User: A lone tryptophan sits on a helix at the binding site of this target, a VRR-NUC domain-containing protein from Pleionea sediminis. What improves a 91-residue minibinder against it?

Target: VIMPLKPKKRKRNIEDTHQRAVINWSRLIKLPSSKLFEPNTTLFDYLFHVPNGGGRSKAEAGILKSLGVKAGVSDLVLAIPTTEYSGLYLEMKPPKLYPSRVSETQKQWKERMNRVGYFCDIAYGSIQAQKIIADYLREHVWIRGGDNRVGSH

Starting binder: MTKEDKEKMKLGEEIIDFADENADKEEDDDYYIEGAVIREDDGTVSLIINILVDRKSEGKRIKKLILEKFGKKIRQFDNVNIYVTYDHEDD

Here is the predicted structure of the unmutated complex.
């Protein structure tokens, strides 16, 4: 159970703040040493952002679409499979204090990914995202044929 | 929410308020300070604080101040994670 505290801010634009926090956090999380992970491997080595356009010129957006950018693809991918899932997709939304919507293409992407064996979910704020990712690794992390433990911190 | 969780929430709020009070407001920096108390199914209770700032040194300074002020009090949590996120290194 996540019990949110009241945040404090000064002039901070919210839009990318939560995703940036998740990415920075991922640099600090060491993965367990194993045959699969070199020493000092971090979560950041396997967590990445899918740039879905938006905020670019119309010409640039058209080029990216012609190259296969797809509406509704989740913001973050964790490329670590478990015994149950082939990987994790995570859509980032602001905390529920702030208005947001899940688009129809995002709902369709989530359904498609879950159906074919990915863990695909939506996080409202960085703390929820961090918990979802940590739980995914802790509860589903037994990588095929191996022992896999997530380090704390 | 248990009585113990409410007391831990109150401490978390104090920490965030303290961080906000001590954040540098003389520079034209932005910041966002958030947190949560997390109770796991096994009953462990964790504190997470995210300090989002423009400059790395400011985030590290705020974290240090929190640890100096609340170091004993945060021992009531099973785990404490205070993360700093910054937009750039100091100039």
């Amino acid at each position: 159970v996540i019990m949110p505290l009241k945040p404090k801010k000064r002039k901070r634009n919210i839009e990318d703040t939560h995703q940036r926090a998740v990415i920075n956090w991922s640099r600090l999380i060491k993965l367990p040493s194993s045959k699969l992970f070199e020493p000092n491997t971090t979560l950041f080595d396997y967590l990445f952002h899918v740039p879905n356009g938006g905020g670019r010129s119309k010409a640039e957006a058209g080029i990216l679409k012609s190259l296969g950018v797809k509406a509704g693809v989740s913001d973050l991918v964790l490329a670590i499979p478990t015994t149950e899932y082939s990987g994790l997709y995570l859509e980032m939304k602001p905390p529920k204090l702030y208005p947001s919507r899940v688009s129809e293409t995002q709902k369709q992407w989530k359904e498609r990914m879950n159906r074919v064996g990915y863990f695909c979910d939506i996080a409202y704020g960085s703390i929820q995202a961090q918990k979802i990712i940590a739980d995914y690794l802790r509860e589903h992390v037994w990588i095929r044929g191996g022992d896999n433990r997530v380090g704390s911190h | 929410m248990t009585k113990e969780d409410k007391e831990k929430m109150k401490l978390g709020e104090e920490i965030i308020d303290f961080a906000d009070e001590n954040a540098d407001k003389e520079e034209d920096d932005d910041y966002y300070i958030e947190g949560a108390v997390i109770r796991e199914d096994d009953g462990t209770v964790s504190l997470i604080i995210n300090i989002l700032v423009d400059r790395k040194s400011e985030g590290k300074r705020i974290k240090k101040l929190i640890l100096e002020k609340f170091g004993k009090k945060i021992r009531q949590f099973d785990n404490v994670n205070i993360y700093v996120t910054y937009d750039h290194e100091d100039d």

Advisor: All structures and binding outcomes here are computed predictions, with no assay behind them. The binder's first strand pairs with the target's extended N-terminal segment, while its sheet faces the target's helices. Mutations always refer to the binder, and the starting design is the current lead.

User: What happens to binding with p.Tyr83Ile?

Advisor: It likely goes down. Binder Tyr83 lies against target Trp25 and Leu28, whereas isoleucine keeps only Leu28. The shorter side chain probably cannot replace the ring's contact with the tryptophan.

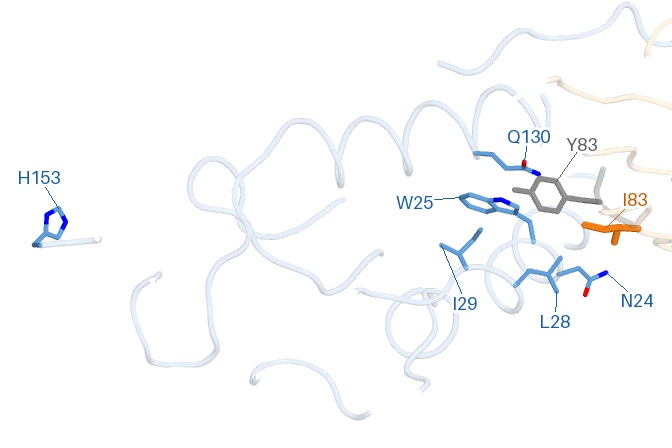
Binder p.Tyr83Ile near target Trp25 and Leu28, with the old side chain gray, the new one orange and target residues blue. In every panel, a dashed line is a polar contact in that particular model; the text goes by what most predictions agree on, which may be fewer bonds.

User: Does p.Asp20Glu improve the fit?

Advisor: No, predicted binding is about unchanged. In the binder's first helix, aspartate touches target Lys8, while the longer glutamate reaches target Pro7 and Lys9 and hydrogen-bonds to the nearby backbone. Contacts lost elsewhere may offset this, and Asp20 stays.

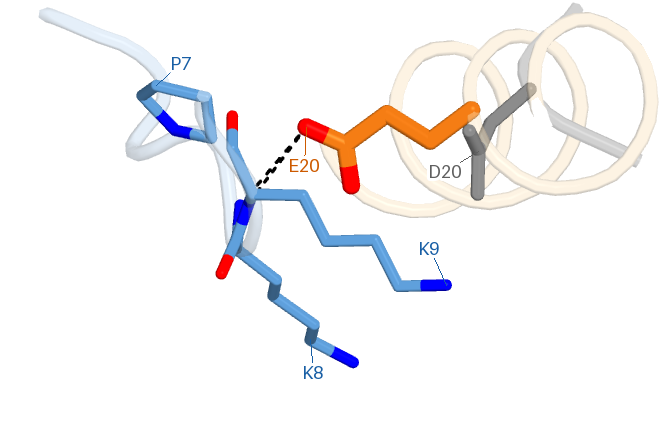
Binder p.Asp20Glu beside target Pro7, Lys8 and Lys9.

User: Does the variant with p.Asp30Trp, p.Glu40Gln and p.Ile48Leu retain less affinity than the current lead?

Advisor: Yes, far less is predicted, and it has no reliable placement. In the current lead, loop residue Asp30 touches target Lys11 and Arg12, Glu40 forms a salt bridge with target Lys131, and Ile48 meets target Ile127. Losing acids beside basic residues could matter, but no single mutation can be blamed.

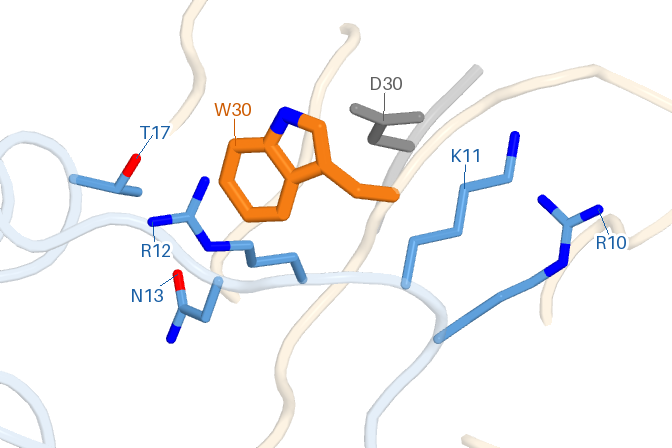
Binder p.Asp30Trp near target Arg10, Lys11 and Arg12.

User: How does p.Leu52Pro compare with the current lead?

Advisor: It falls far short in the prediction, with no trustworthy arrangement. Leu52, on the binder's second strand, rests against target Thr17 and Ala21. Proline lacks a backbone NH and probably disrupts the strand.

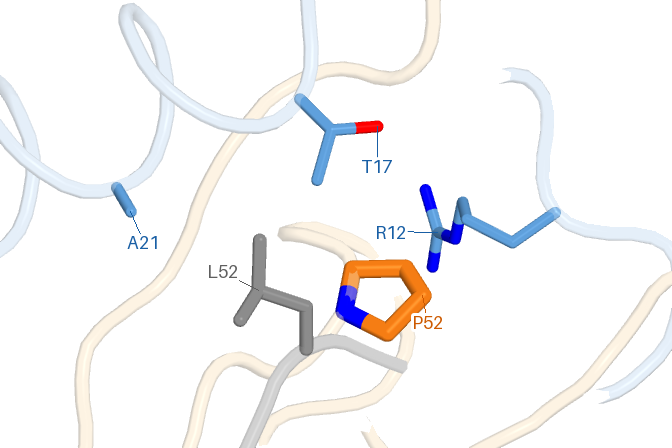
Binder p.Leu52Pro, laid onto the earlier design's pose, near target Thr17 and Ala21.

User: What do p.Ile16Val, p.Tyr31Gln and p.Val37Ile together do to binding?

Advisor: It likely drops, and the binder shifts. Val16 keeps target Leu5 but loses Lys8. Gln31 gives up tyrosine's contact with target Lys9 and its backbone pairing with Arg10. Ile37 keeps target Met3 and adds Leu5. Weaker strand pairing is a plausible cause, though not isolated.

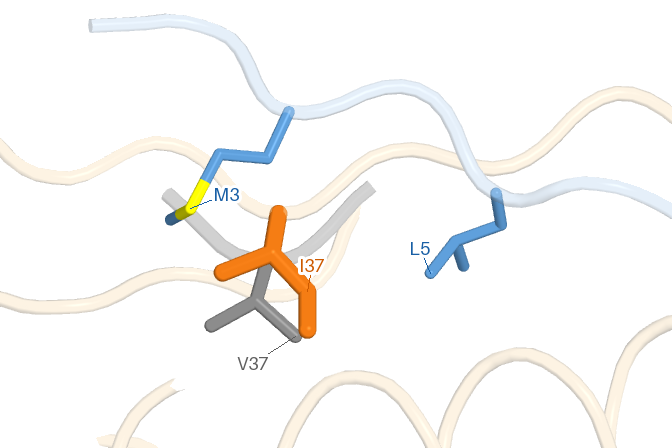
Binder p.Val37Ile beside target Met3 and Leu5.

User: Do p.Glu13Arg, p.Glu27Gln and p.Leu52Ile improve complementarity?

Advisor: Yes, predicted binding improves, making this the current lead. Arg13 only grazes target Leu5 and loses glutamate's hydrogen bond to the target Lys6 backbone. Gln27 drops a backbone bond to target Arg10. Ile52, whose branched shape suits strands, still meets target Thr17 and Ala21. Binder Asp29 gains a salt bridge with target Lys11, but the contacts do not show which mutation helps.

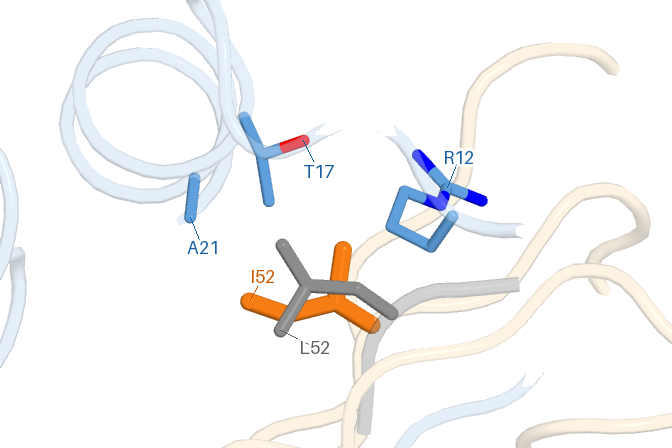
Binder p.Leu52Ile beside target Thr17 and Ala21.

User: Does p.Ile52Tyr retain less affinity?

Advisor: Yes, much less is expected, and the complex becomes uncertain. Isoleucine sits against the small target residues Thr17 and Ala21, where a bulky ring probably lacks room.

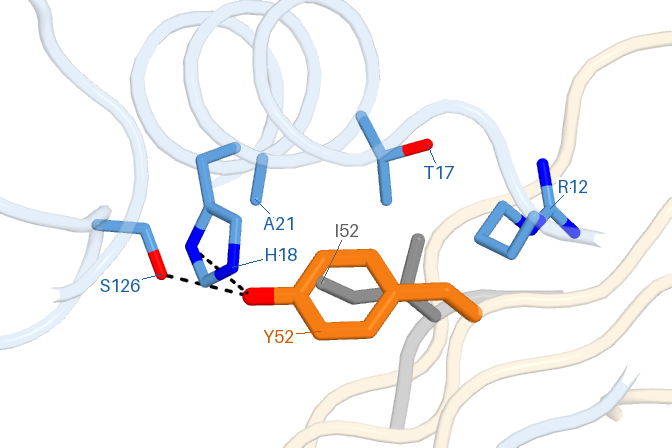
Binder p.Ile52Tyr near target Thr17, His18 and Ala21.

User: How does p.Glu34Gln measure up?

Advisor: It is predicted to fall far short, without a dependable binding mode. Glu34, on the binder's first strand, hydrogen-bonds to target Ser126 and touches Ile127. Glutamine is similar in size, so the charge or the paired acceptor oxygens probably matter.

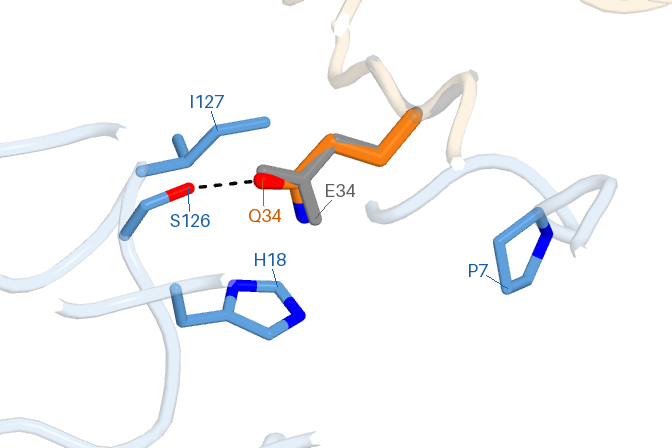
Binder p.Glu34Gln near target His18, Ser126 and Ile127.

User: What happens with p.Asp30Tyr?

Advisor: Binding likely drops sharply, and the binder cannot be placed reliably. In the current lead, Asp30 forms a salt bridge and a backbone hydrogen bond with target Arg12. This basic stretch seems to prefer a small acid to an aromatic ring, consistent with the earlier tryptophan variant.

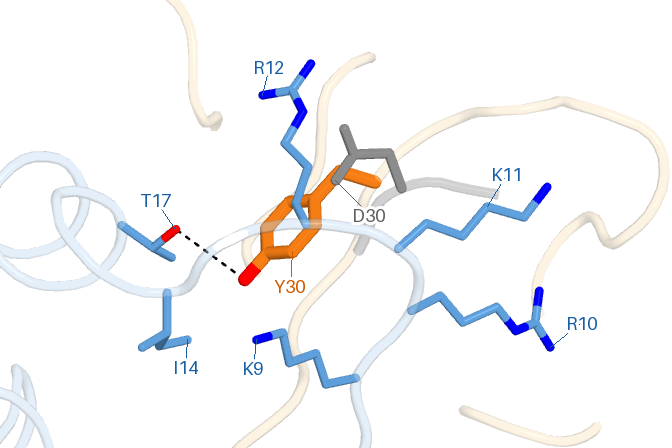
Binder p.Asp30Tyr near target Arg10, Lys11 and Arg12.

User: Does p.Val84Tyr make a better fit?

Advisor: No, predicted binding worsens. Val84, on the binder's third strand, only brushes target Leu28, and tyrosine finds no lasting partner. The contacts explain little, though the ring might disturb the binder's own fold.

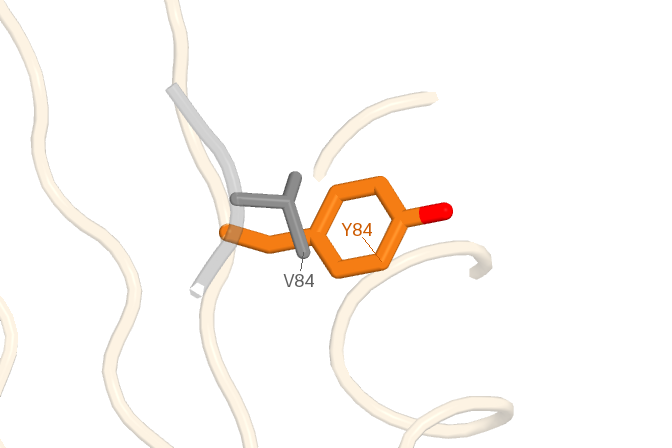
Binder p.Val84Tyr, with no target residue close enough to draw.

User: Does p.Ile38Met retain less affinity?

Advisor: Yes, it is predicted to retain less. Both side chains touch target Ile2 and Lys131, so the contacts do not explain it. Flexible methionine may support the first strand less well than branched isoleucine.

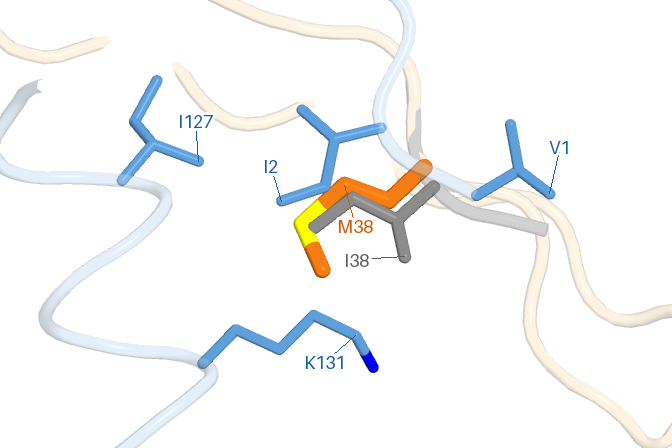
Binder p.Ile38Met beside target Ile2 and Lys131.

User: How does p.Thr85Ile compare?

Advisor: It outperforms the current lead in the prediction and replaces it. On the third strand, threonine touches only target Asn24, while isoleucine also reaches Ala21 and Trp25. Trading a hydroxyl for more hydrocarbon probably suits this partly nonpolar helix face.

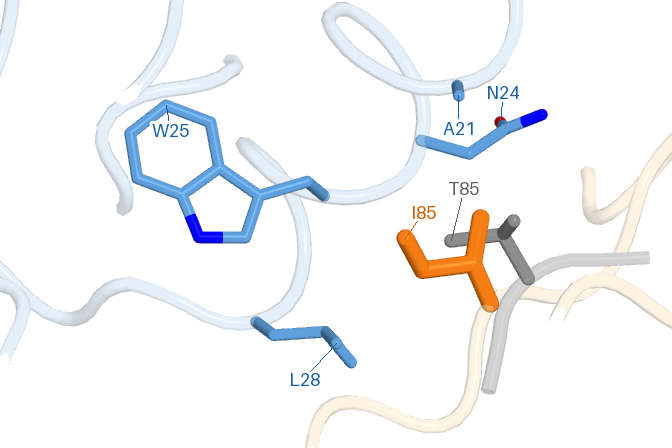
Binder p.Thr85Ile beside target Ala21, Asn24 and Trp25.

User: What happens with p.Arg13Glu, p.Asp78Ser and p.Ile85Thr?

Advisor: Binding likely goes down. Glu13 keeps arginine's present contacts with target Lys6 and adds Leu5, while position 78 has no lasting target contact either way. Thr85 loses target Ala21, making it the likeliest cause given the previous variant.

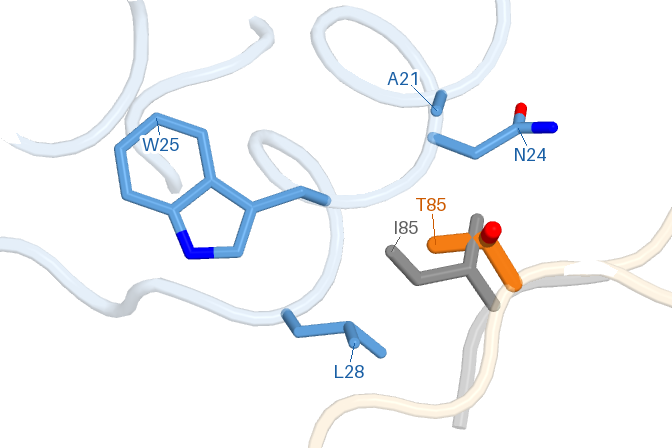
Binder p.Ile85Thr beside target Ala21, Asn24 and Trp25.

User: Does p.Glu89Trp improve the interface?

Advisor: No, predicted binding is essentially unchanged, so Glu89 stays. This loop glutamate has no regular partner, whereas tryptophan touches target Asn24, Arg27 and Leu28. Extra contact from a possibly mobile tail may count for little.

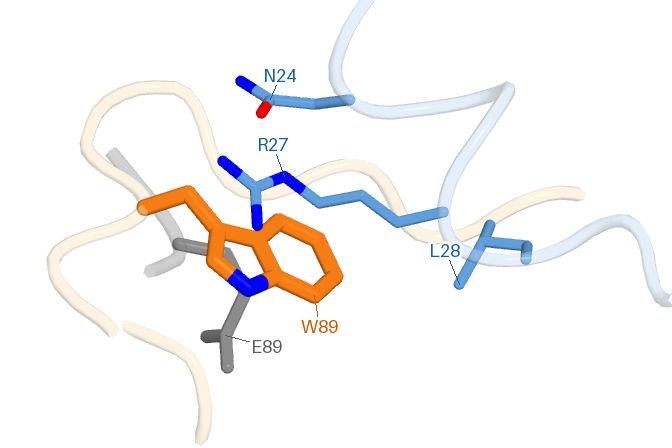
Binder p.Glu89Trp beside target Asn24, Arg27 and Leu28.

User: Does combining p.Lys25Asp, p.Ile38Tyr and p.Ile85Thr leave less affinity?

Advisor: Yes, far less is predicted, with no credible placement. In the current lead, the Lys25 backbone bonds to target Arg10, Ile38 touches target Lys131, and Ile85 covers the patch by target Trp25. Earlier variants favor isoleucine at both 38 and 85, but each mutation's share is unknown.

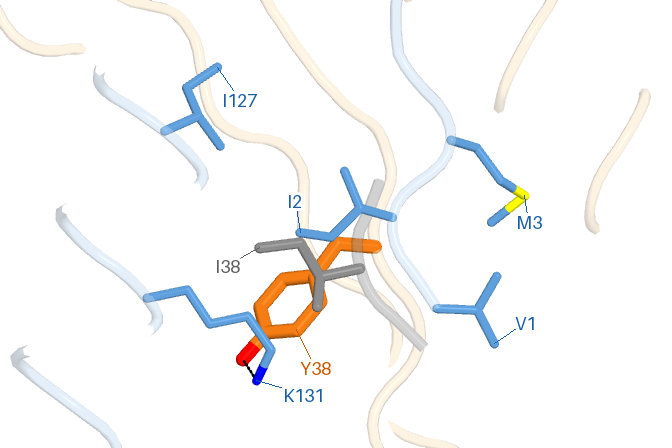
Binder p.Ile38Tyr near target Ile2, Ile127 and Lys131.

User: Where does p.Ile38Arg stand against the current lead?

Advisor: It is expected to fall far short. Arginine keeps target Lys131 and adds Ile2, but brings positive charge beside that lysine. Repulsion may compound the loss of branching suspected with methionine. Binder Asp30 also loses its salt bridge with target Arg12.

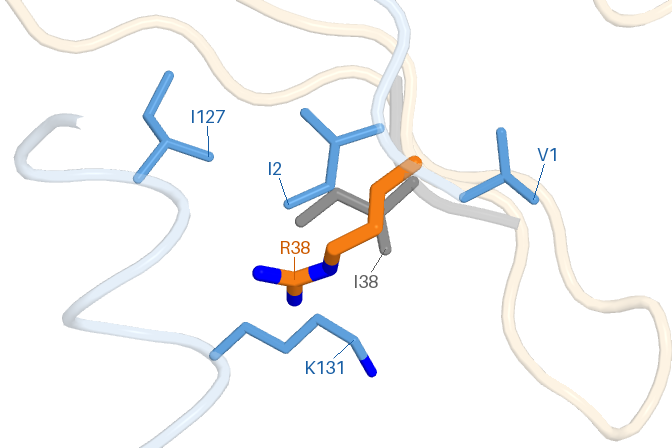
Binder p.Ile38Arg beside target Ile2 and Lys131.

User: What does p.Arg13Glu do alone?

Advisor: Binding likely goes up, and this becomes the current lead. Glutamate keeps the hydrogen bond to the target Lys6 backbone and adds Leu5, while binder Asp17 regains a salt bridge with target Lys8. An acid probably suits this lysine-rich segment better. This suggests that the gain accompanying p.Glu13Arg came from p.Glu27Gln, p.Leu52Ile or both.

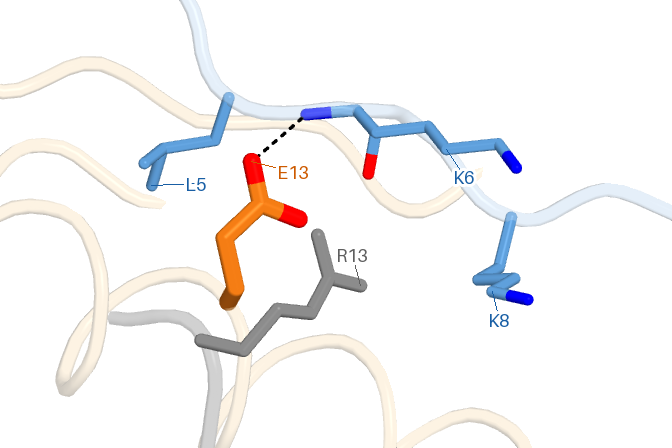
Binder p.Arg13Glu beside target Leu5, Lys6 and Lys8.

User: Do p.Glu13Leu, p.Lys25Phe and p.Ile33Val improve complementarity?

Advisor: No, predicted binding worsens greatly. Leu13 keeps target Leu5 but loses Lys6 and its hydrogen bond. Phe25 merely skims target Arg10, losing the backbone bond, while Val33 preserves pairing with target Lys8. The lost polar contacts may contribute, but the effects cannot be separated.

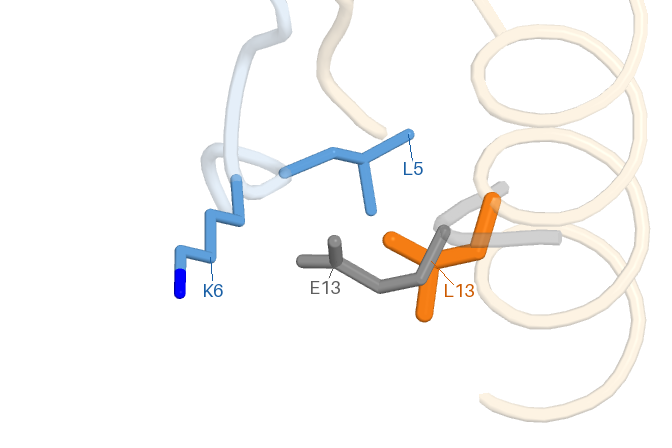
Binder p.Glu13Leu near target Leu5 and Lys6.

User: Which design is best overall?

Advisor: The current lead, carrying p.Glu27Gln, p.Leu52Ile and p.Thr85Ile, with Glu13 restored. It is predicted to bind far better than the start, with a confidently modelled interface.

Final binder: MTKEDKEKMKLGEEIIDFADENADKEQDDDYYIEGAVIREDDGTVSLIINIIVDRKSEGKRIKKLILEKFGKKIRQFDNVNIYVIYDHEDD

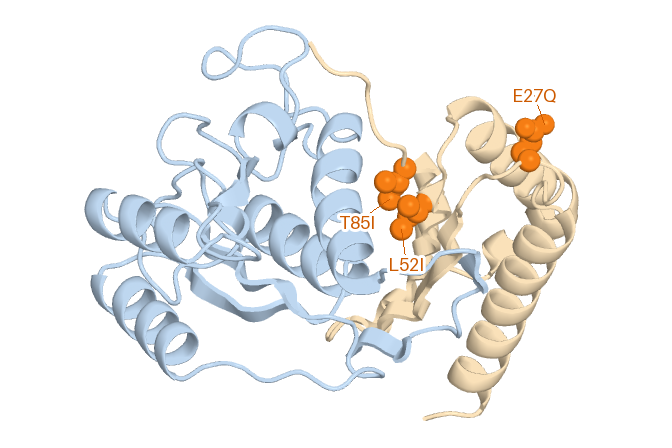
The final complex, with the target pale blue, the binder pale orange and side chains that differ from the start as orange spheres.

User: What does this target want from a binder?

Advisor: The predictions favor a strand, binder residues 31 to 39, paired with the target backbone from Val1 to Arg10. Around it they favor acids: binder Glu13 and Asp30 by the target's basic segment, and Glu34 by target Ser126. Against the target's helices they favor well-sized hydrophobic groups: binder Ile38 by target Lys131, Ile52 by Ala21, and Tyr83 and Ile85 by Trp25.

They disfavor aromatic rings at binder positions 30, 52 and 84, proline at 52, a neutral amide at 34, a shorter aliphatic side chain at 83, and methionine or arginine at 38. Added contacts at positions 20 and 89 bring no clear predicted gain.